Exploring an antibody interface with acyl carrier protein

The target is an acyl carrier protein from Gammaproteobacteria, possibly one domain of a longer chain. The site lies on its first helix and the chain's N-terminal end, together with neighbouring helices and loops that mix hydrophobic, polar and acidic side chains.

Target sequence: MEKYSIAQQALLAEVGRILDEPDIRPTDHFIELGGNSMLALQVASMLKEQQIEINVAQLLGDRLENVFIEFTETQLESCE

The binder is an antibody Fv with a heavy chain (HC) and a light chain (LC).

Starting design: VH: EVKLHQSGAELVNPGASVKISCKAPGYNITKIIVEWVKQRPGHGLEWIGEISARYDATNYNEKFKDKATFTADTSSNTAYMQLSSLTSDDSAVYYCAKDFPKYWGQGTTVTVSS VL: DIELTQSPSSMYASLGERVTITCKASQDIKKYLNWFQQKPGKSPKTLIYHATRLADGVPSRFSGSGSGQDYSLIISSLEFEDMGIYYCLQANRVPFTFGGGTKLELK

A model of the two together, with the target as the first chain:
């Protein structure tokens, strides 16, 4: 039984929110759900605010489960 | 340099519990996903699971779901793993890590005595 | 669970030698494959992430290759400091799983 990481689930949640689509599945394609390049940039921008970076080309061309997820490095406001 | 800092070594009795802390200086605990890993000599490395305070989410390896409990305390900026009902099989080095994991803590040795 | 089979389990190599360590996954892991080095008494140190990306501060003699189910770690010219145990890890699906390790000993 396949189980997705927290980071992969976060991508699915943001795609669902931006496309107003409650039934997002990991095997779906962003474009087939009604996405486009402008909406893909919005997904990427929202995830980046949460320190998650995605490959936008993969979001446009591959299943959601295949989109590579990376984490940005950000210092805390109270860092040390 | 990204570096995670874990609490110190623990010597505990069978049947007790232990709570290991993990801090990521320079990062807000609500902005990272913390991975937990077990290492025993002769048994290699085992992923215990992960927690995100941001997404209020946990994933546990089925093998450890009745052994480990993850929490995060945003006020102290600290992630925790509690191990319960300790036996000799739980004697190991435990790591916290972040980013799939890419960055590792220094490890916390837990020794379960008789 | 996704099984990672690492080869060889141990090896001896000479300084300056090209070393290749392989990791085979039981299914496609979409390049969610990391390589670590661990020296005795130390925590793991990530060398390669996402199959091919060199981690910060890691010497350029280390490289990674592969896709799908087959991945390799390459040390182009072995240095004295490269002795230790090397592990692969997949993070495509939970539970994340590790290879059994490769002990690299200097001749």
């Amino acid at each position: 039984m396949e189980k997705y990481s927290i980071a992969q689930q976060a991508l699915l949640a943001e795609v669902g929110r931006i496309l107003d689509e409650p039934d997002i599945r990991p095997t779906d394609h962003f474009i087939e759900l009604g996405g486009n390049s402008m909406l893909a940039l919005q997904v990427a921008s929202m995830l980046k605010e949460q320190q998650i970076e995605i490959n936008v080309a993969q979001l446009l061309g591959d299943r959601l489960e295949n989109v590579f997820i990376e984490f940005t490095e950000t210092q805390l406001e109270s860092c040390e | 340099e990204v570096k995670l800092h874990q609490s110190g070594a623990e010597l505990v009795n069978p049947g007790a519990s232990v709570k290991i802390s993990c801090k990521a200086p320079g990062y807000n605990i609500t902005k990272i996903i913390v991975e937990w890993v077990k290492q025993r000599p002769g048994h290699g490395l085992e992923w215990i699971g992960e927690i995100s305070a941001r997404y209020d989410a946990t994933n546990y390896n089925e093998k450890f779901k009745d052994k480990a409990t993850f929490t995060a305390d945003t006020s102290s900026n600290t992630a925790y793993m509690q191990l319960s009902s300790l036996t000799s099989d739980d004697s190991a080095v435990y790591y916290c890590a972040k980013d799939f994991p890419k960055y590792w803590g220094q490890g916390t040795t837990v020794t379960v005595s008789s | 669970d996704i099984e990672l089979t690492q080869s060889p389990s141990s090896m001896y190599a000479s300084l300056g030698e090209r070393v290749t360590i392989t990791c085979k996954a039981s299914q496609d892991i979409k390049k969610y494959l990391n390589w670590f080095q661990q020296k005795p008494g130390k925590s793991p140190k990530t060398l390669i992430y996402h199959a091919t990306r060199l981690a910060d501060g890691v010497p350029s003699r280390f490289s990674g290759s592969g896709s799908g189910q087959d991945y390799s770690l390459i040390i182009s010219s072995l240095e004295f400091e490269d002795m230790g145990i090397y592990y692969c890890l997949q993070a495509n699906r939970v539970p994340f799983t590790f290879g059994g390790g490769t002990k690299l000993e200097l001749k």

Numbering runs sequentially along each chain, and residues without an HC or LC prefix belong to the target. Every structure and effect described here is computed, not measured. Each mutant is made from the current lead, initially the starting design, and its changes are carried forward only if it becomes the new lead.

1. What happens with HC R54→H, in CDR-H2, where the arginine lies against target Q50? The mutant is predicted to bind better and becomes the current lead. Histidine keeps the Q50 contact, and HC K31 gains a hydrogen bond to the backbone of E49. A shorter, mostly uncharged side chain may let the neighbouring loops settle more comfortably, though the contacts do not establish this.

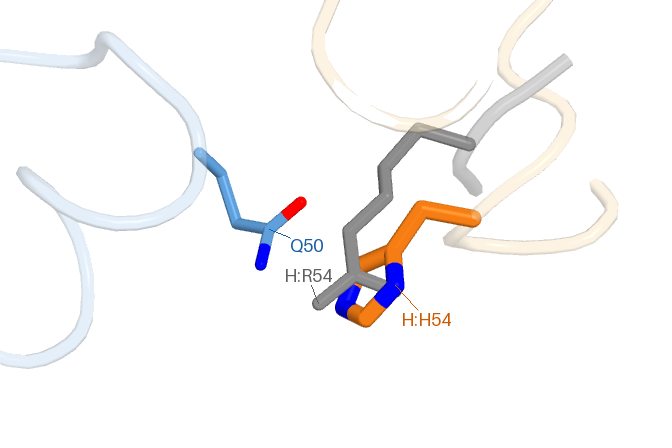
HC R54→H beside target Q50, with the old side chain in gray, the new one in orange and target residues in blue. Each close-up shows one of several predicted models, with close polar atoms joined by dashes; the discussion ignores those that don't recur across predictions.

2. HC Y27, in CDR-H1, only grazes Q51 and Q75. What does removing its hydroxyl with HC Y27→F do? The mutant scores about level with the current lead, which stays. Phenylalanine rests against Q75, and the hydroxyl appears to contribute little at this edge of the site.

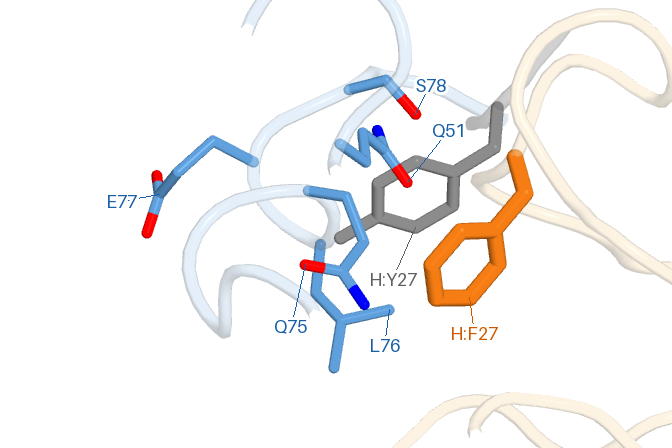
HC Y27→F with target Q51, Q75 and L76.

3. And what of adding a hydroxyl, with HC F100→Y in CDR-H3, where the ring touches A7, I69 and F71? Predicted binding is essentially unchanged. Tyrosine keeps A7 and F71 but loses I69, so the two aromatic residues seem interchangeable here.

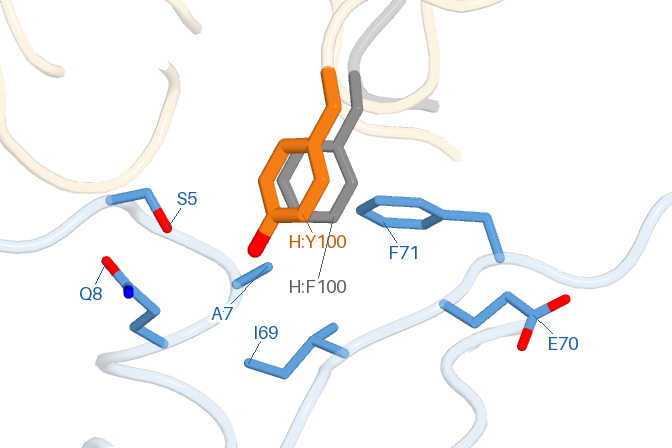
HC F100→Y among target A7, I69 and F71.

4. How does the pair LC Y32→W and LC V94→K fare? In CDR-L1, the tyrosine lies on F68 and hydrogen bonds to the backbone of V67 and I69. In CDR-L3, the valine touches K3 and S5 and forms a backbone-to-backbone hydrogen bond with K3. The mutant is expected to be a far weaker binder, and it cannot be placed reliably on the target. Tryptophan lacks the tyrosine's hydroxyl, and lysine brings a positive charge near K3. Either change, or both, could be responsible.

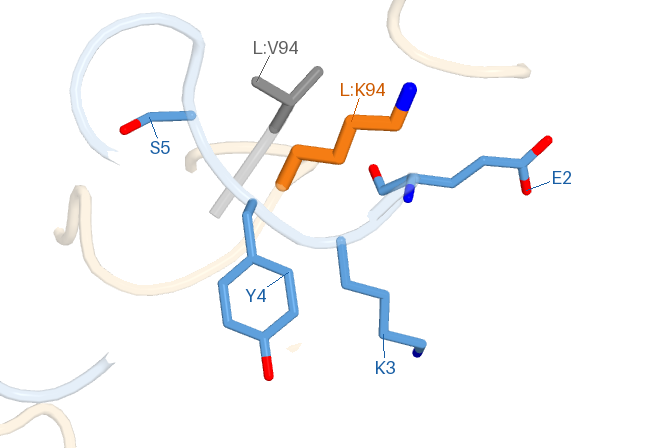
LC V94→K next to target E2, K3, Y4 and S5.

5. What about LC V94→Y alone, at that same contact with K3 and S5? This mutant scores far below the current lead, again without a dependable bound structure. Since a single change suffices, the position itself is sensitive. The likely reason is space: where two backbones pair closely, a compact valine may fit while a long or bulky side chain pushes them apart.

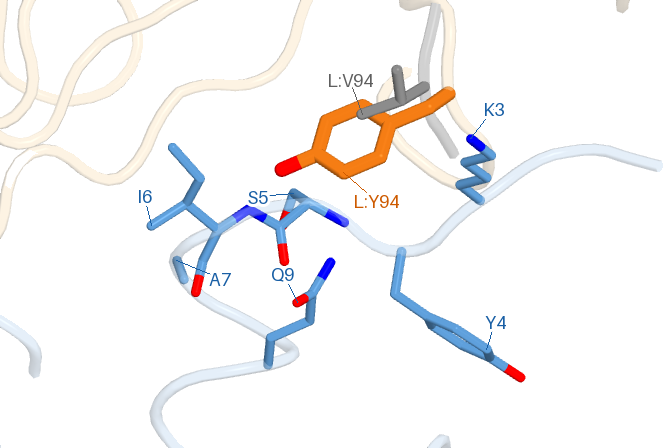
LC V94→Y, laid onto the earlier design's pose, with target K3, Y4, S5 and I6.

6. HC Y55, in CDR-H2, rests on A10, while LC A55, in CDR-L2, has no consistent contact with the target. What follows from HC Y55→M with LC A55→T? The mutant performs about the same in silico. Methionine touches I6 as well as A10, and threonine stays out of contact. A flexible hydrophobic chain can apparently stand in for the ring. The bond from HC K31 to E49 disappears at no evident cost, which casts doubt on its importance in the first mutant.

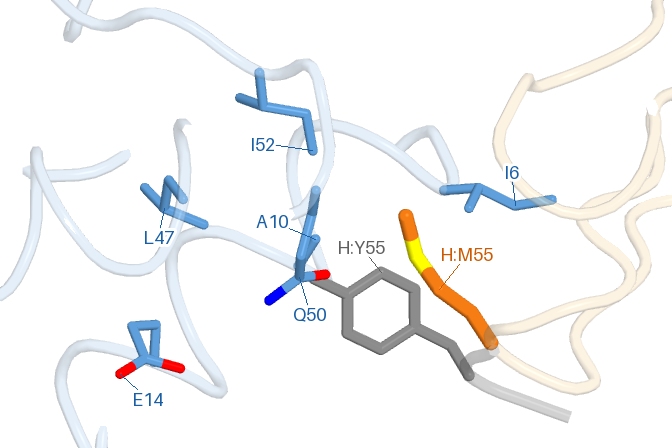
HC Y55→M with target I6, A10, E14 and Q50.

7. What is the effect of HC I33→G together with LC R93→V? The isoleucine, in CDR-H1, contacts I6, A7 and F71. The arginine, in CDR-L3, lies along E2 and Y4, hydrogen bonds to Y4 and forms a salt bridge with E65. The mutant is predicted to bind much worse. Glycine only brushes F71, valine makes no lasting contact, and the backbone hydrogen bond from LC N92 to Q8 is among the other losses. Hydrophobic packing and charge pairing vanish together, so their shares cannot be separated.

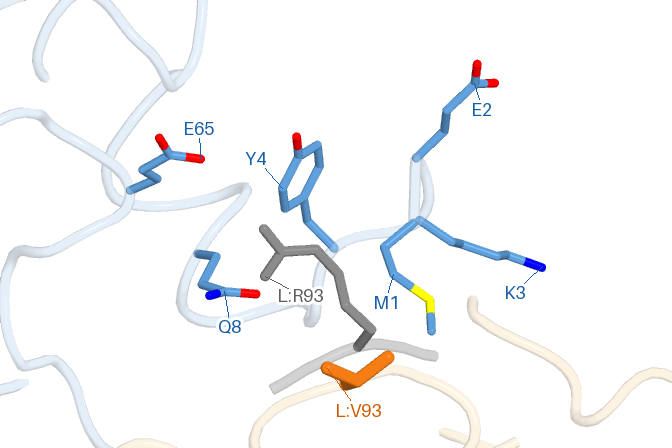
LC R93→V with target E2, Y4 and E65.

8. How does HC I33→S behave on its own, replacing the residue that spans I6, A7 and F71? The mutant underperforms in silico. Serine reaches only I6, and LC Y32 loses its contact with F68. HC I32 picks up I52 and F71, and HC H54 hydrogen bonds to Q50, but these gains do not make up the difference. Like the glycine mutant, this suggests that the nonpolar patch needs a substantial hydrophobic side chain over it.

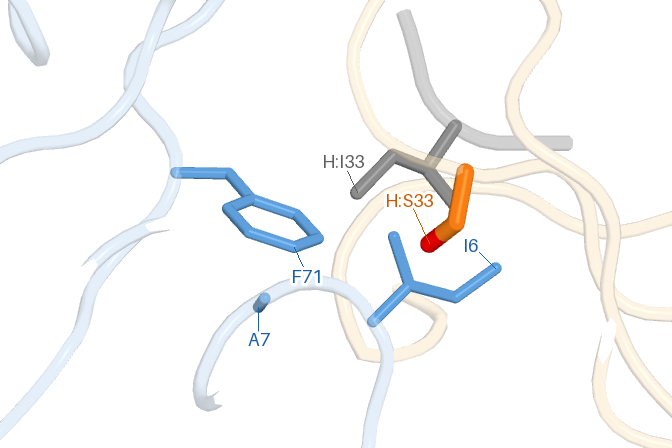
HC I33→S facing target I6, A7 and F71.

9. HC A57, in CDR-H2, touches I6, and HC D99, in CDR-H3, touches F71. What do HC A57→L and HC D99→S do together? The mutant is expected to be a stronger binder, and both changes enter the current lead. Leucine reaches Q9 as well as I6, serine keeps F71, and HC Y55 gains contacts with Q50 and E14, including a hydrogen bond to the latter. LC R93 loses its salt bridge and its hydrogen bond to Y4. Covering more of the first helix and removing a negative charge beside F71 are both plausible benefits, but neither is tested alone.

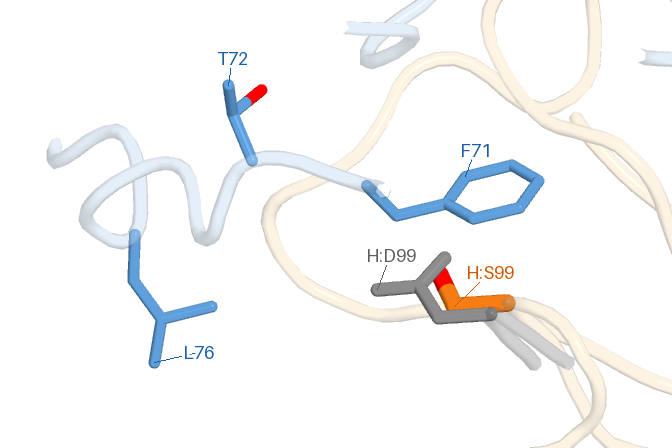
HC D99→S near target F71, T72 and L76.

10. What comes of HC E50→L, in CDR-H2, where glutamate both lies against I6 and hydrogen bonds to its backbone? The mutant is predicted to bind far worse, and no convincing complex emerges. Leucine might seem a natural partner for isoleucine, but it cannot accept a hydrogen bond. It probably leaves a backbone NH near the start of the helix without a partner.

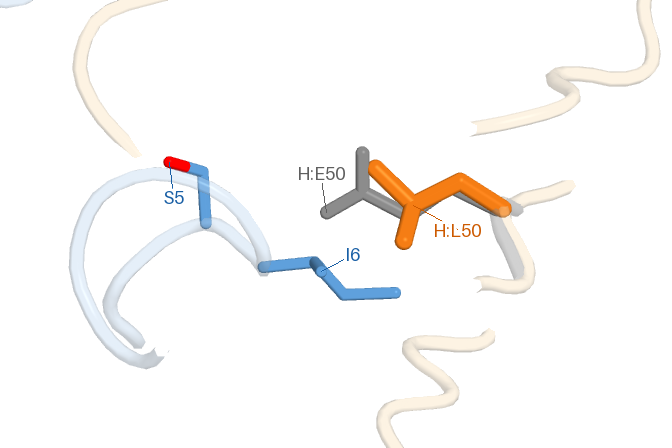
HC E50→L, laid onto the earlier design's pose, beside target S5 and I6.

11. HC S52, in CDR-H2, contacts I6, and LC N92, in CDR-L3, hydrogen bonds through its backbone to Q8. Where do HC S52→N and LC N92→D leave the design? Its predicted binding hardly moves. Asparagine keeps I6, while aspartate makes only a glancing contact with Q8. New hydrogen bonds from HC N59 to Q9 and from HC Y27 to the backbone of E73 may offset that loss and the loss of one from HC K98 to Q51.

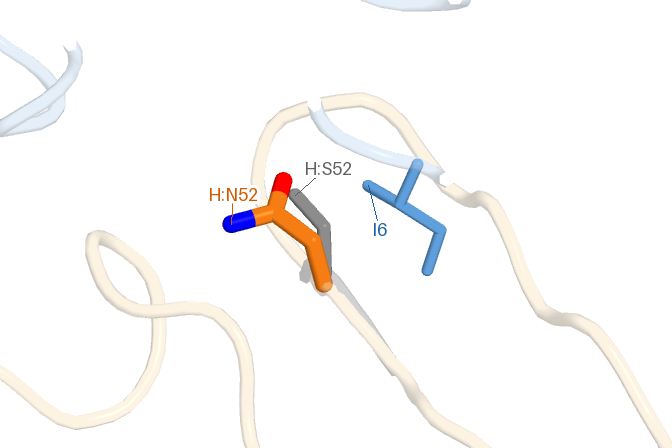
HC S52→N beside target I6.

12. How does HC E50→Y compare, putting an aromatic ring and a hydroxyl in place of the glutamate that holds I6 and its backbone? The mutant falls far below the current lead in silico, and its position on the target is uncertain. Tyrosine can hydrogen bond, but it is larger, more rigid and uncharged. Taken with leucine, this suggests that the site depends on the reach and charge of the carboxylate.

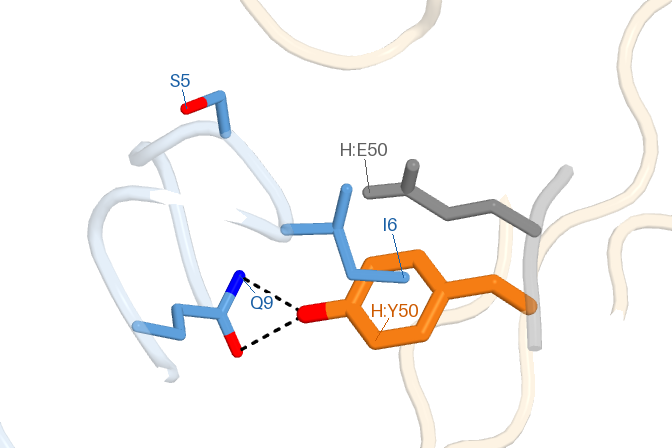
HC E50→Y with target S5, I6 and Q9.

13. LC D56, in CDR-L2, sits close to E73, which is also negative. What does LC D56→S do? The mutant scores about the same as the current lead. Serine removes the like-charge pairing but makes no regular contact of its own. Any repulsion was probably mild, perhaps because water screens it.

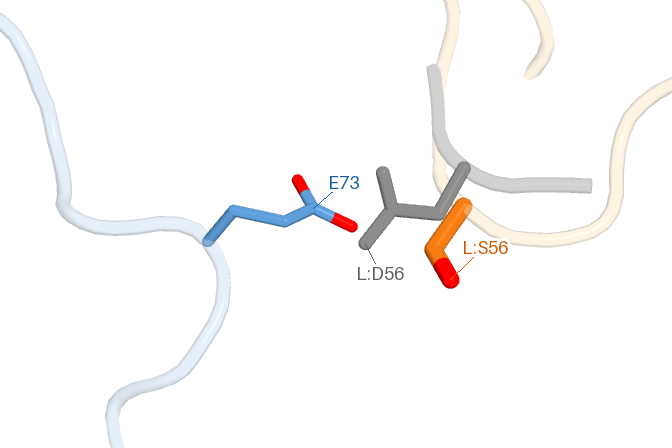
LC D56→S near target E73.

14. What happens with HC Y27→S, given that the ring now rests on Q51 and T74? No appreciable difference in binding is predicted. Serine falls out of contact, and HC K98, HC F100 and HC K102 lose interactions with Q51, A7 and E73, respectively. As with phenylalanine, the result suggests that this position bears little of the load.

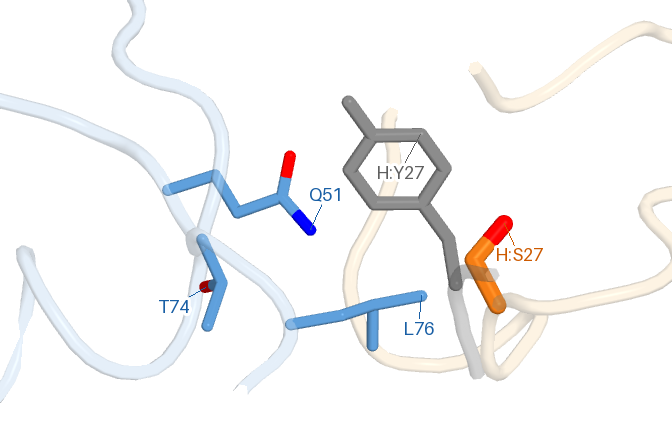
HC Y27→S with target Q51, T74 and L76.

15. What about HC F100→G, which removes the side chain touching A7, I69 and F71? The mutant outperforms the current lead in silico and takes its place. Glycine hardly reaches F71, and HC I33 loses that contact too. Meanwhile E73 gains a salt bridge with HC K98, a hydrogen bond with HC S99 and a contact with HC Y27. Either aromatic ring may have held CDR-H3 in a less favourable arrangement, whereas glycine could free it to settle against the target.

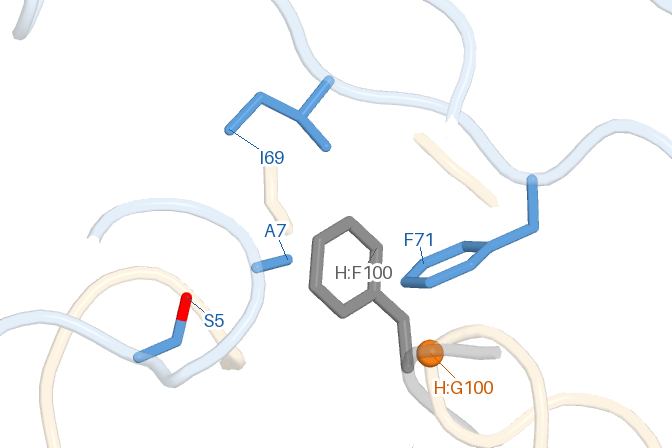
HC F100→G with target A7, I69 and F71.

16. HC G100 just skims F71, and HC Y103, also in CDR-H3, lies against E73. How does HC G100→F combined with HC Y103→E turn out? The mutant is expected to be a weaker binder. The restored ring contacts F71, glutamate makes no stable contact, and the salt bridge from HC K98 to E73 is lost. Undoing the glycine could explain the drop by itself. An added negative charge near E73 may contribute, but that change is not isolated.

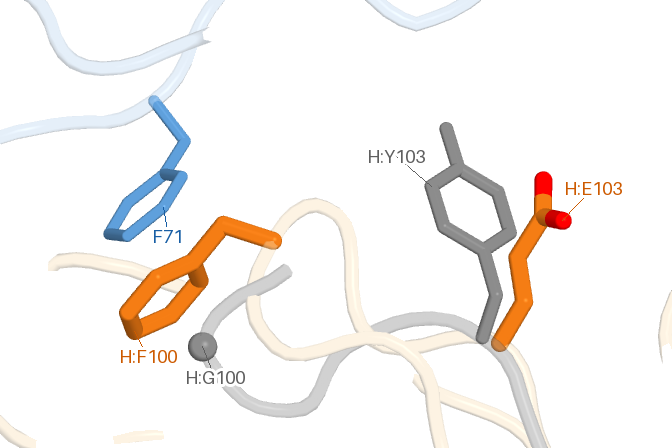
HC G100→F and HC Y103→E, with the old binder laid onto the new pose, near target F71.

17. LC D56 now has no consistent contact with the target. What does LC D56→V bring? The mutant is on a par with the current lead in silico. Valine also stays out of contact, consistent with a peripheral position. HC I33 regains F71, and E73 trades its contacts with HC Y27, HC K98 and HC S99 for a hydrogen bond with HC Y103. No particular bond to E73 therefore looks essential.

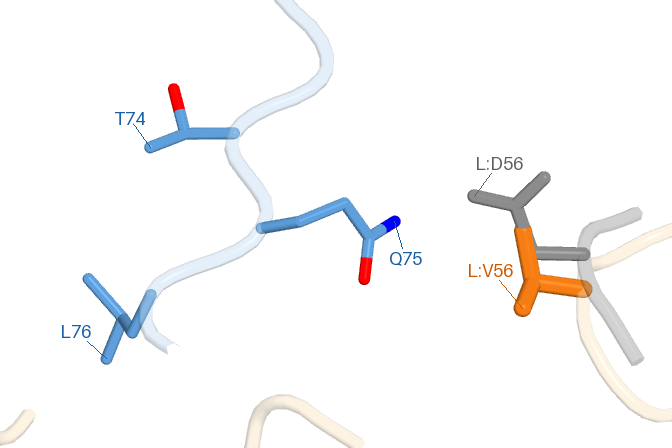
LC D56→V with target T74, Q75 and L76.

The best design overall is the mutant from trial 15. It carries HC R54→H, HC A57→L, HC D99→S and HC F100→G with an unchanged light chain. It is predicted to bind far better than the starting design, with a confidently modelled interface.

Final design: VH: EVKLHQSGAELVNPGASVKISCKAPGYNITKIIVEWVKQRPGHGLEWIGEISAHYDLTNYNEKFKDKATFTADTSSNTAYMQLSSLTSDDSAVYYCAKSGPKYWGQGTTVTVSS VL: DIELTQSPSSMYASLGERVTITCKASQDIKKYLNWFQQKPGKSPKTLIYHATRLADGVPSRFSGSGSGQDYSLIISSLEFEDMGIYYCLQANRVPFTFGGGTKLELK

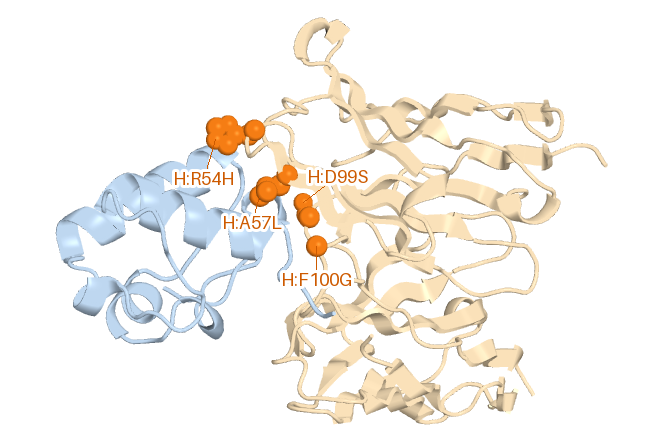
The whole final complex, with the target in pale blue, the binder in pale orange and side chains that differ from the start as orange spheres.

What does this target want from a binder? The predictions favor a close fit around its N-terminal end and the start of its first helix. That means glutamate at HC 50 for the backbone of I6, a branched hydrophobic residue such as HC I33 over I6 and A7, and a compact LC V94 where the backbone pairs with K3. LC Y32, against F68 and the backbone of I69, and LC R93, along E2 and Y4, also look worth keeping, although each is changed only alongside another residue.

Around that core, the predictions favor histidine at HC 54 beside Q50, leucine at HC 57 paired with serine at HC 99, and glycine at HC 100, with polar or positive partners available to E73. HC 27 and LC 56 tolerate the varied side chains tried. They argue against leucine or tyrosine at HC 50, small residues at HC 33, bulk at LC 94 and an aromatic ring at HC 100, even though such a ring touches more of the target than glycine does.